Q: What are the two sequences?

A: The target, a bacterial UbiC transcription regulator-associated domain-containing protein, is: MTTAYLDARLPNLERNLEGIDGPISAMLERTYGVRIARIEQSIQAIALNKRQAKLLKAAAGSPALLATRRYYREDGTLIELSSAIHPSNRFTYVTSLVRG

The starting nanobody binder is: QVQLVESGGGLVQAGGSLRLSCAASGSIANYKALGWYRQAPGKQRELVATILSDGTLIYADSVKGRFTISRDNAKNTVYLQMNSLKPEDTAVYYCRHLLSNYGGNEVYWGQGTQVTVSS

Here is the predicted structure of the unmutated complex.
């Protein structure tokens, strides 16, 4: 379950969202010339409430991961906020840290 | 042909709530997008909320936490629950659906419903 928040003043959003084939952030860069300089991501453990559990076809109170991303321009302007809820039995967050 | 009819608009005091409905005359099961847009006097039409085919919900940042888009599969109806209304929410609200069929994807618009929020 993914939710995103965008600047509604972007022109022709209706057409550009309806034809999207990939991440919203990639569309913003290609279509609107936005350059993403920084992404802040948080991952938080939550227990699904009854509404979330129904939508995700999972048990109420069961564990899930809430992933939130904030996409910023170089000048610090927030251009996209997204959140996704993943039942933990169907999602594993994986990252690789390389010594450099 | 699918026809979209909006309802639920009206005059409301600031801080109030309205629920808009967009009833489709045919199935919306093969949707690519189901959405609400608005146009205030003298302004360009802008996104309010949309549901994409993968279930992703997209909202304008200006309505975050106040508006909720949903649908009723059995009634071929899309809703917009509007809470904590502000005078700047005053606009004509349109539903817009992109539906898939054998001829490709077709865009459908409703006629619009007026929402007026008084201070």
């Amino acid at each position: 379950m993914t939710t995103a928040y965008l600047d509604a003043r972007l022109p022709n959003l209706e057409r550009n969202l309806e034809g999207i084939d990939g991440p919203i952030s990639a569309m913003l860069e290609r279509t609107y010339g936005v350059r993403i300089a920084r992404i802040e991501q948080s991952i938080q453990a939550i227990a699904l409430n009854k509404r979330q559990a129904k939508l995700l076809k999972a048990a109420a109170g069961s564990p899930a991961l809430l992933a939130t991303r904030r996409y910023y321009r170089e000048d610090g302007t927030l251009i996209e906020l997204s959140s996704a809820i993943h039942p933990s039995n169907r999602f594993t967050y994986v990252t690789s840290l390389v010594r450099g | 042909q699918v026809q979209l009819v909006e309802s639920g608009g009206g005059l409301v005091q600031a801080g109030g709530s309205l629920r808009l409905s967009c009833a489709a005359s045919g199935s919306i099961a093969n949707y690519k997008a189901l959405g609400w847009y608005r146009q205030a006097p003298g302004k360009q039409r802008e996104l309010v909320a949309t549901i994409l085919s993968d279930g992703t919900l997209i909202y304008a940042d200006s309505v975050k936490g106040r508006f909720t888009i949903s649908r009723d599969n059995a009634k071929n109806t899309v809703y917009l629950q509007m809470n904590s209304l502000k005078p700047e929410d005053t606009a004509v609200y349109y539903c817009r659906h992109l539906l898939s069929n054998y001829g490709g994807n077709e865009v459908y618009w409703g006629q619009g419903t007026q929402v007026t929020v008084s201070s």

Q: Where do they meet?

A: Binder CDR2 pairs backbone to backbone with the target's N-terminal strand, T2 to L6. Framework and CDR residues also meet a target helix carrying L13, E14, L17 and E18. Numbering runs sequentially along each chain, and replacements are always in the binder. All structures and outcomes here are predictions from modelled complexes, not measurements.

Q: What does T56→V/L57→W do in CDR2?

A: The modelled interface improves, and this design becomes the template. V56 rests against target T2, as threonine did. The larger W57 keeps the backbone hydrogen bonds to target T2 and A4 and the contact with T3, and also reaches M1. Binder G55 gains a backbone bond to T2. The strand pairing seems reinforced, though neither replacement can be credited alone.

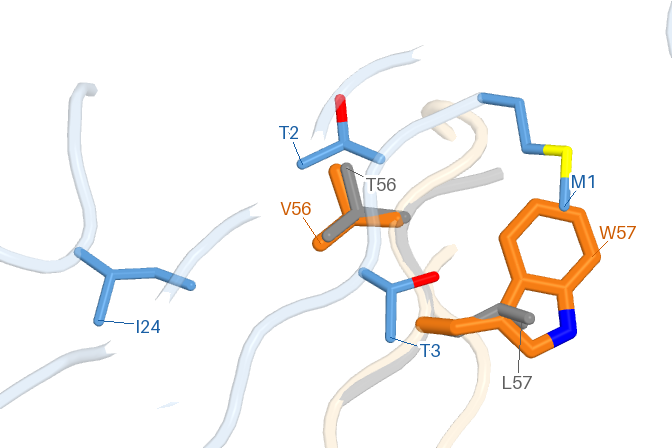
T56→V/L57→W beside target M1, T2, T3 and I24, with old side chains gray, new ones orange and target residues blue. These views use one predicted model apiece and draw its polar contacts as dashes; the description keeps to bonds found in a majority of the models.

Q: And L52→A/Y59→P, also in CDR2?

A: The interface deteriorates sharply, with no reliable pose predicted. L52 grazed target L17 and I20, while Y59 lay against target T3 and Y5 and made backbone bonds to A4 and L6. Proline lacks the amide hydrogen used in strand pairing, but alanine's shorter reach could also matter.

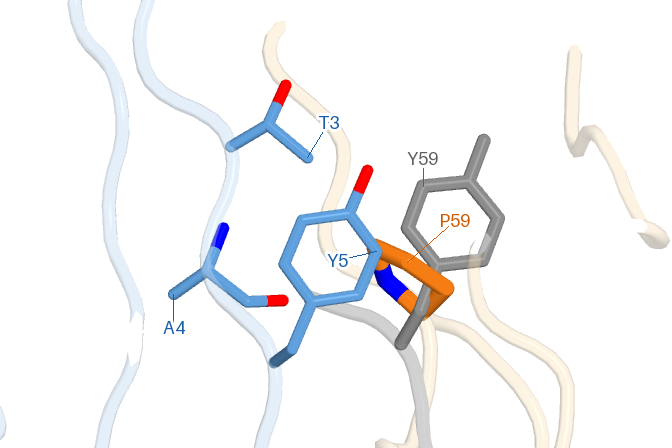
Y59→P laid onto the template's pose, by target T3, A4 and Y5.

Q: What about R96→Y in CDR3?

A: The modelled interface deteriorates. Arginine lay against target E14 and formed a salt bridge with E18; tyrosine only brushes them. Binder Y37 and W109 make new contacts with E14, which apparently cannot make up for the lost charge.

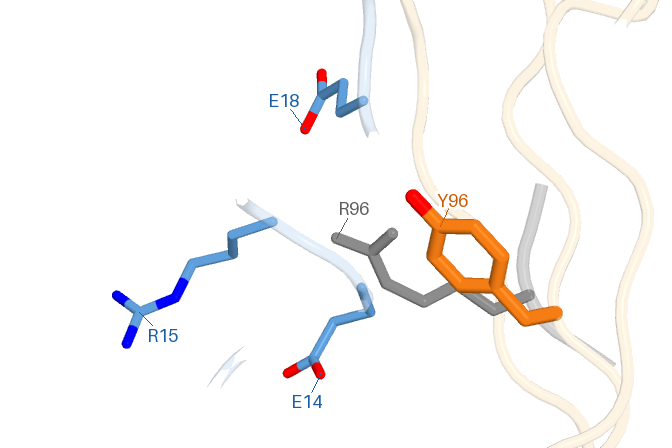
R96→Y near target E14, R15 and E18.

Q: How does I58→A fare in CDR2?

A: It brings a large deterioration. Isoleucine nestled against target L6, L17 and I24, a hydrophobic patch between strand and helices. Alanine only skims A4, L6 and L17, the pose shifts, and binder W57 loses target T3. A methyl group is probably too small to fill this space.

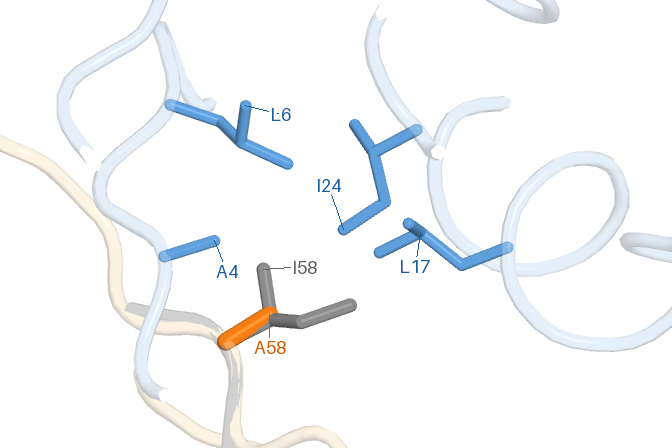
I58→A among target A4, L6, L17 and I24.

Q: What follows from V56→F/R96→G?

A: The interface deteriorates badly, and the model cannot place the binder confidently. Glycine removes the salt bridge to target E18, while phenylalanine adds bulk where valine met target T2. Their effects cannot be separated.

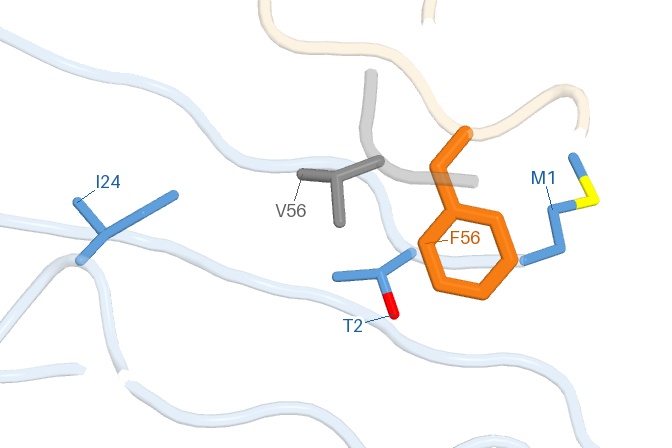
V56→F laid onto the template's pose, by target M1, T2 and I24.

Q: And I58→V?

A: The modelled interface improves, making this the template. Valine keeps target L6 and L17 but gives up I24. The contacts don't explain the gain; perhaps valine fits more comfortably while retaining the branched bulk that alanine lacks.

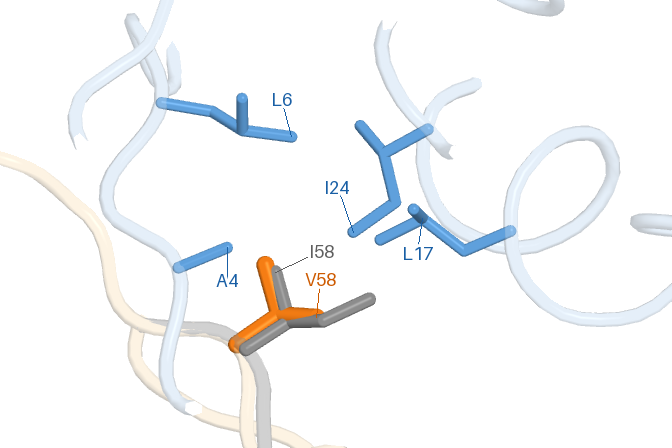
I58→V among target A4, L6, L17 and I24.

Q: What does L98→M do in CDR3?

A: The interface is essentially unchanged, so leucine stays. Methionine leans on target E18 just as leucine did, and binder L52 settles against target L17. Either nonpolar side chain seems to serve.

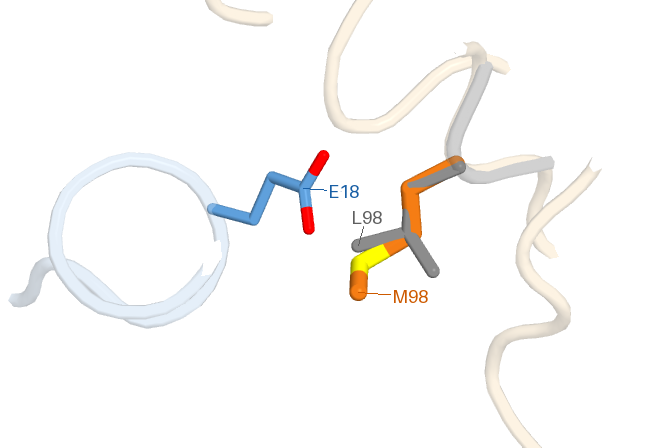
L98→M next to target E18.

Q: What about R96→N?

A: A steep deterioration follows, without a dependable pose. Asparagine is polar but short and neutral, so it cannot reproduce the salt bridge to target E18. Polarity alone appears insufficient.

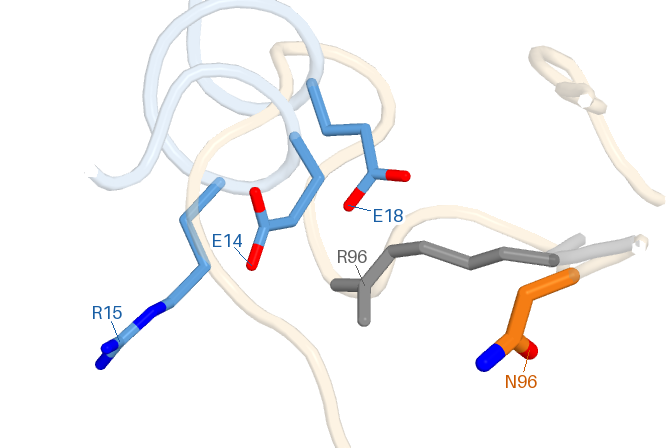
R96→N laid onto the template's pose, by target E14, R15 and E18.

Q: And V56→P/R96→K?

A: The modelled interface holds level, and the template stands. Lysine forms salt bridges with target E14 as well as E18. Proline contacts target T2, T3, A4 and I24, where valine only grazed T2 and I24. Binder L52 and V58 gain packing, but G55 loses its bond to target T2 and W57 its contact with T3. Gains and losses may cancel.

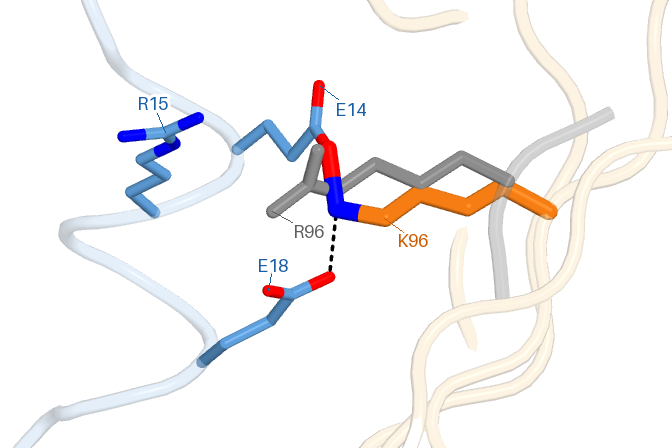
R96→K near target E14, R15 and E18.

Q: How does G55→N/R96→L fare?

A: The interface deteriorates severely, leaving no trustworthy pose. Leucine cannot form a salt bridge with target E18, which fits the other neutral residues tried there. Asparagine might also disturb the CDR2 backbone bond from position 55 to target T2, but its share is unknown.

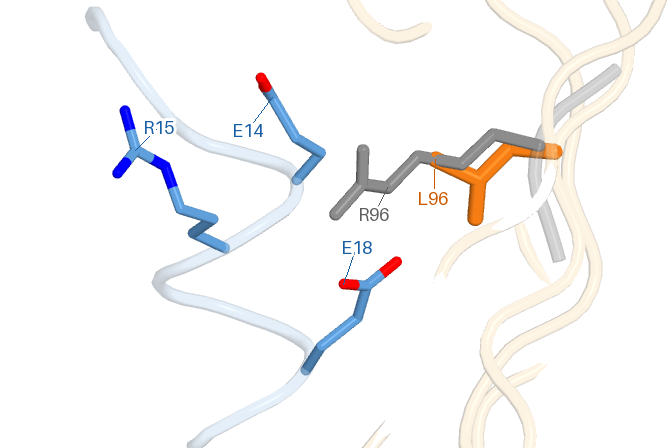
R96→L laid onto the template's pose, by target E14, R15 and E18.

Q: What does L52→T do?

A: It causes a large deterioration. Leucine lightly touched target L17 and I20; the shorter, more polar threonine brushes only L17, and binder A33 loses target E18. Such small contact changes don't readily explain the drop, though leucine may help support CDR2.

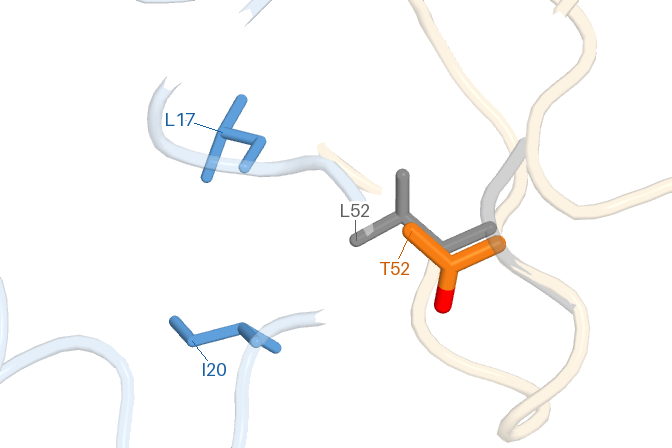
L52→T near target L17 and I20.

Q: What about Y59→S?

A: The modelled interface deteriorates heavily, and the binder's placement becomes uncertain. Serine can still make backbone bonds, so the likely loss is the ring lying against target T3 and Y5.

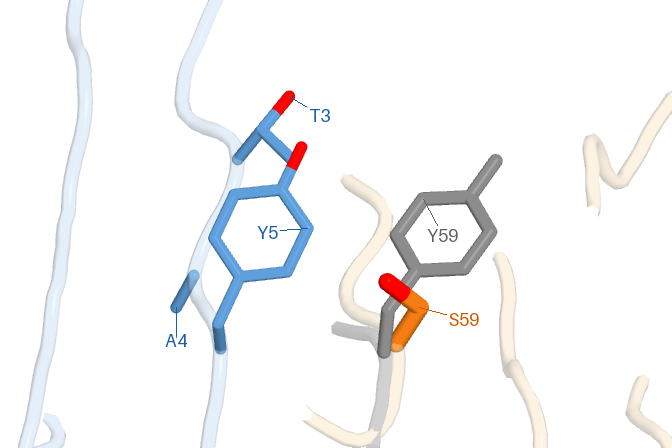
Y59→S laid onto the template's pose, by target T3, A4 and Y5.

Q: And Y59→D?

A: Again the deterioration is large, with no convincing pose. Aspartate puts a short, charged group where the ring covered target T3 and Y5. Since neutral serine also fares poorly, the missing ring is the simpler inference.

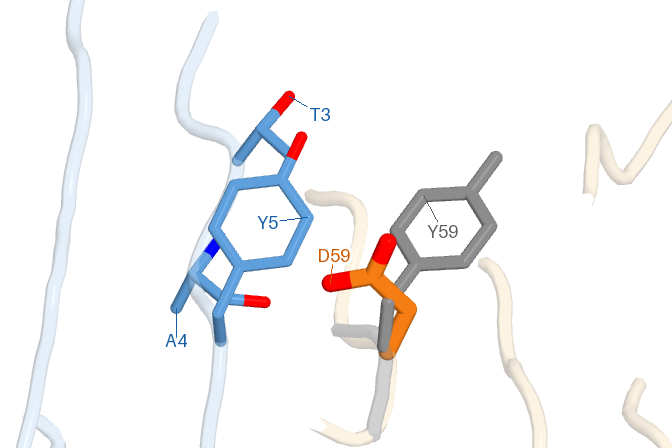
Y59→D laid onto the template's pose, by target T3, A4 and Y5.

Q: What follows from L52→F?

A: The interface deteriorates. Phenylalanine presses on target L17 and E18, but binder A33, L47 and R96 lose their packing on target E18, L13 and E14, respectively. The ring may nudge the helix away, suggesting, together with threonine, that this spot suits leucine's size and shape.

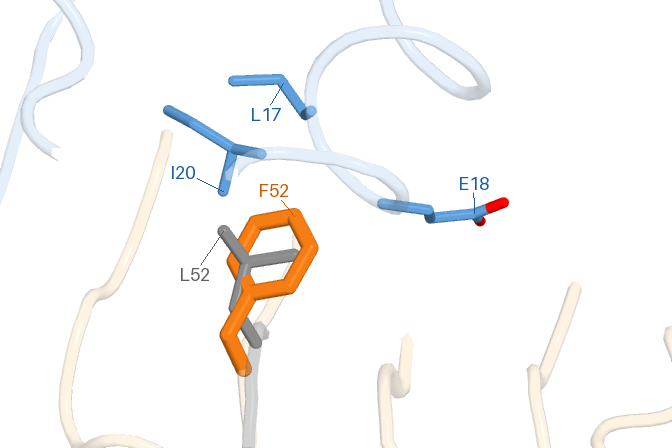
L52→F near target L17, E18 and I20.

Q: How does W57→A/Y59→F fare?

A: The modelled interface deteriorates greatly. F59 keeps tyrosine's contacts. A57 keeps its backbone bonds but loses the packing that tryptophan has in this template on target T3 and L55, and binder G55 loses its bond to target T2. That points toward position 57, although the missing tyrosine hydroxyl cannot be ruled out.

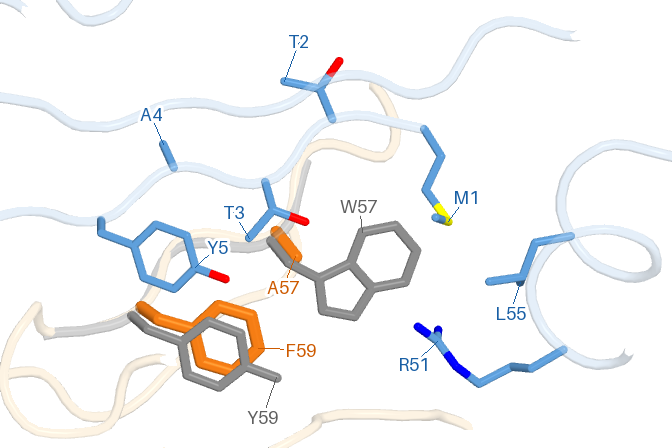
W57→A/Y59→F beside target M1, T2, T3, A4, Y5, R51 and L55.

Q: What does V107→P do in CDR3?

A: The modelled interface improves, and the design becomes the template. Valine had no lasting target contact. Proline just grazes target E18, while binder L52 closes onto target L17. So little direct contact hardly explains the gain; proline may stiffen the loop in a helpful shape.

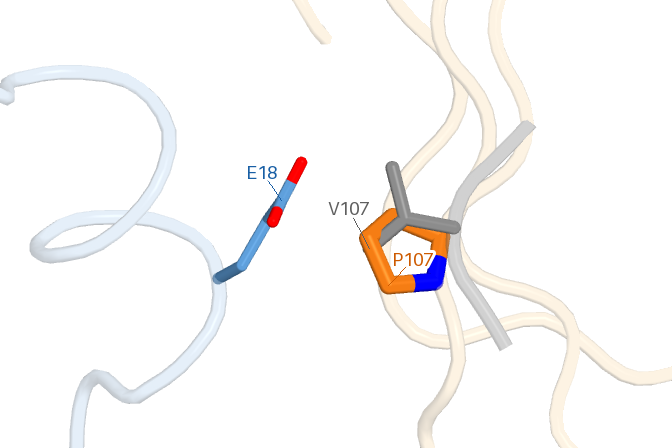
V107→P near target E18.

Q: And V56→N?

A: There is no appreciable change, so valine stays. Asparagine trades contact with target T2 for I24, and binder W57 loses target T3. The position seems to accept a modest polar side chain.

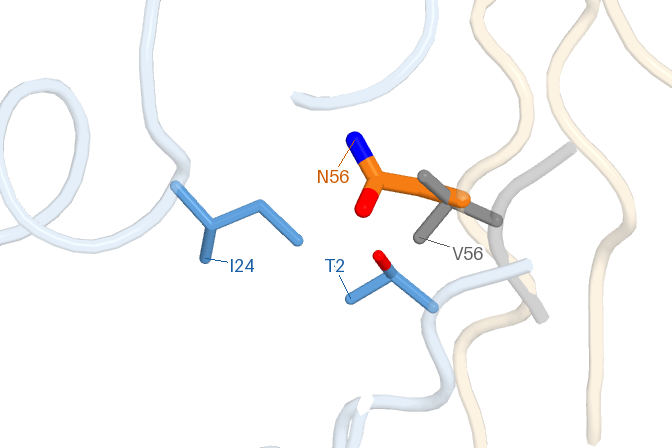
V56→N near target T2 and I24.

Q: Which design is best overall?

A: The one carrying T56→V/L57→W/I58→V/V107→P, whose modelled interface is confidently predicted and greatly improved over the start.

Its sequence is: QVQLVESGGGLVQAGGSLRLSCAASGSIANYKALGWYRQAPGKQRELVATILSDGVWVYADSVKGRFTISRDNAKNTVYLQMNSLKPEDTAVYYCRHLLSNYGGNEPYWGQGTQVTVSS

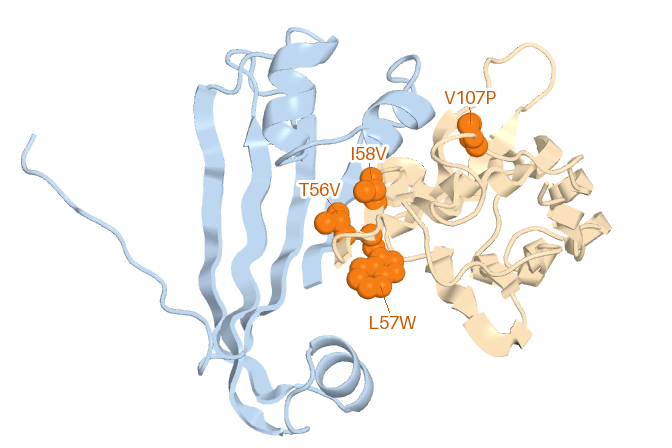
The final complex, with the target pale blue, the binder pale orange and side chains that differ from the start as orange spheres.

Q: What does this target want from a binder?

A: The predictions favor a CDR2 that pairs with the target's N-terminal strand through the backbone of binder positions 55, 57 and 59 and covers it with large rings: tryptophan at 57 and tyrosine at 59. Between them, position 58 needs a branched hydrophobic side chain facing target L6 and L17, preferably valine.

Against the target helix, they favor leucine at binder 52 and a long, positive side chain at 96 for target E14 and E18, either arginine or apparently lysine. Proline helps at 107, probably indirectly, while 56 and 98 allow some variation. Binder framework residues Y37, E46, L47, D61 and K64 also make contact, but their preferences are untested.

The predictions argue against neutral residues at 96, small ones at 58 or 59 and probably 57, and either shrinking or enlarging L52.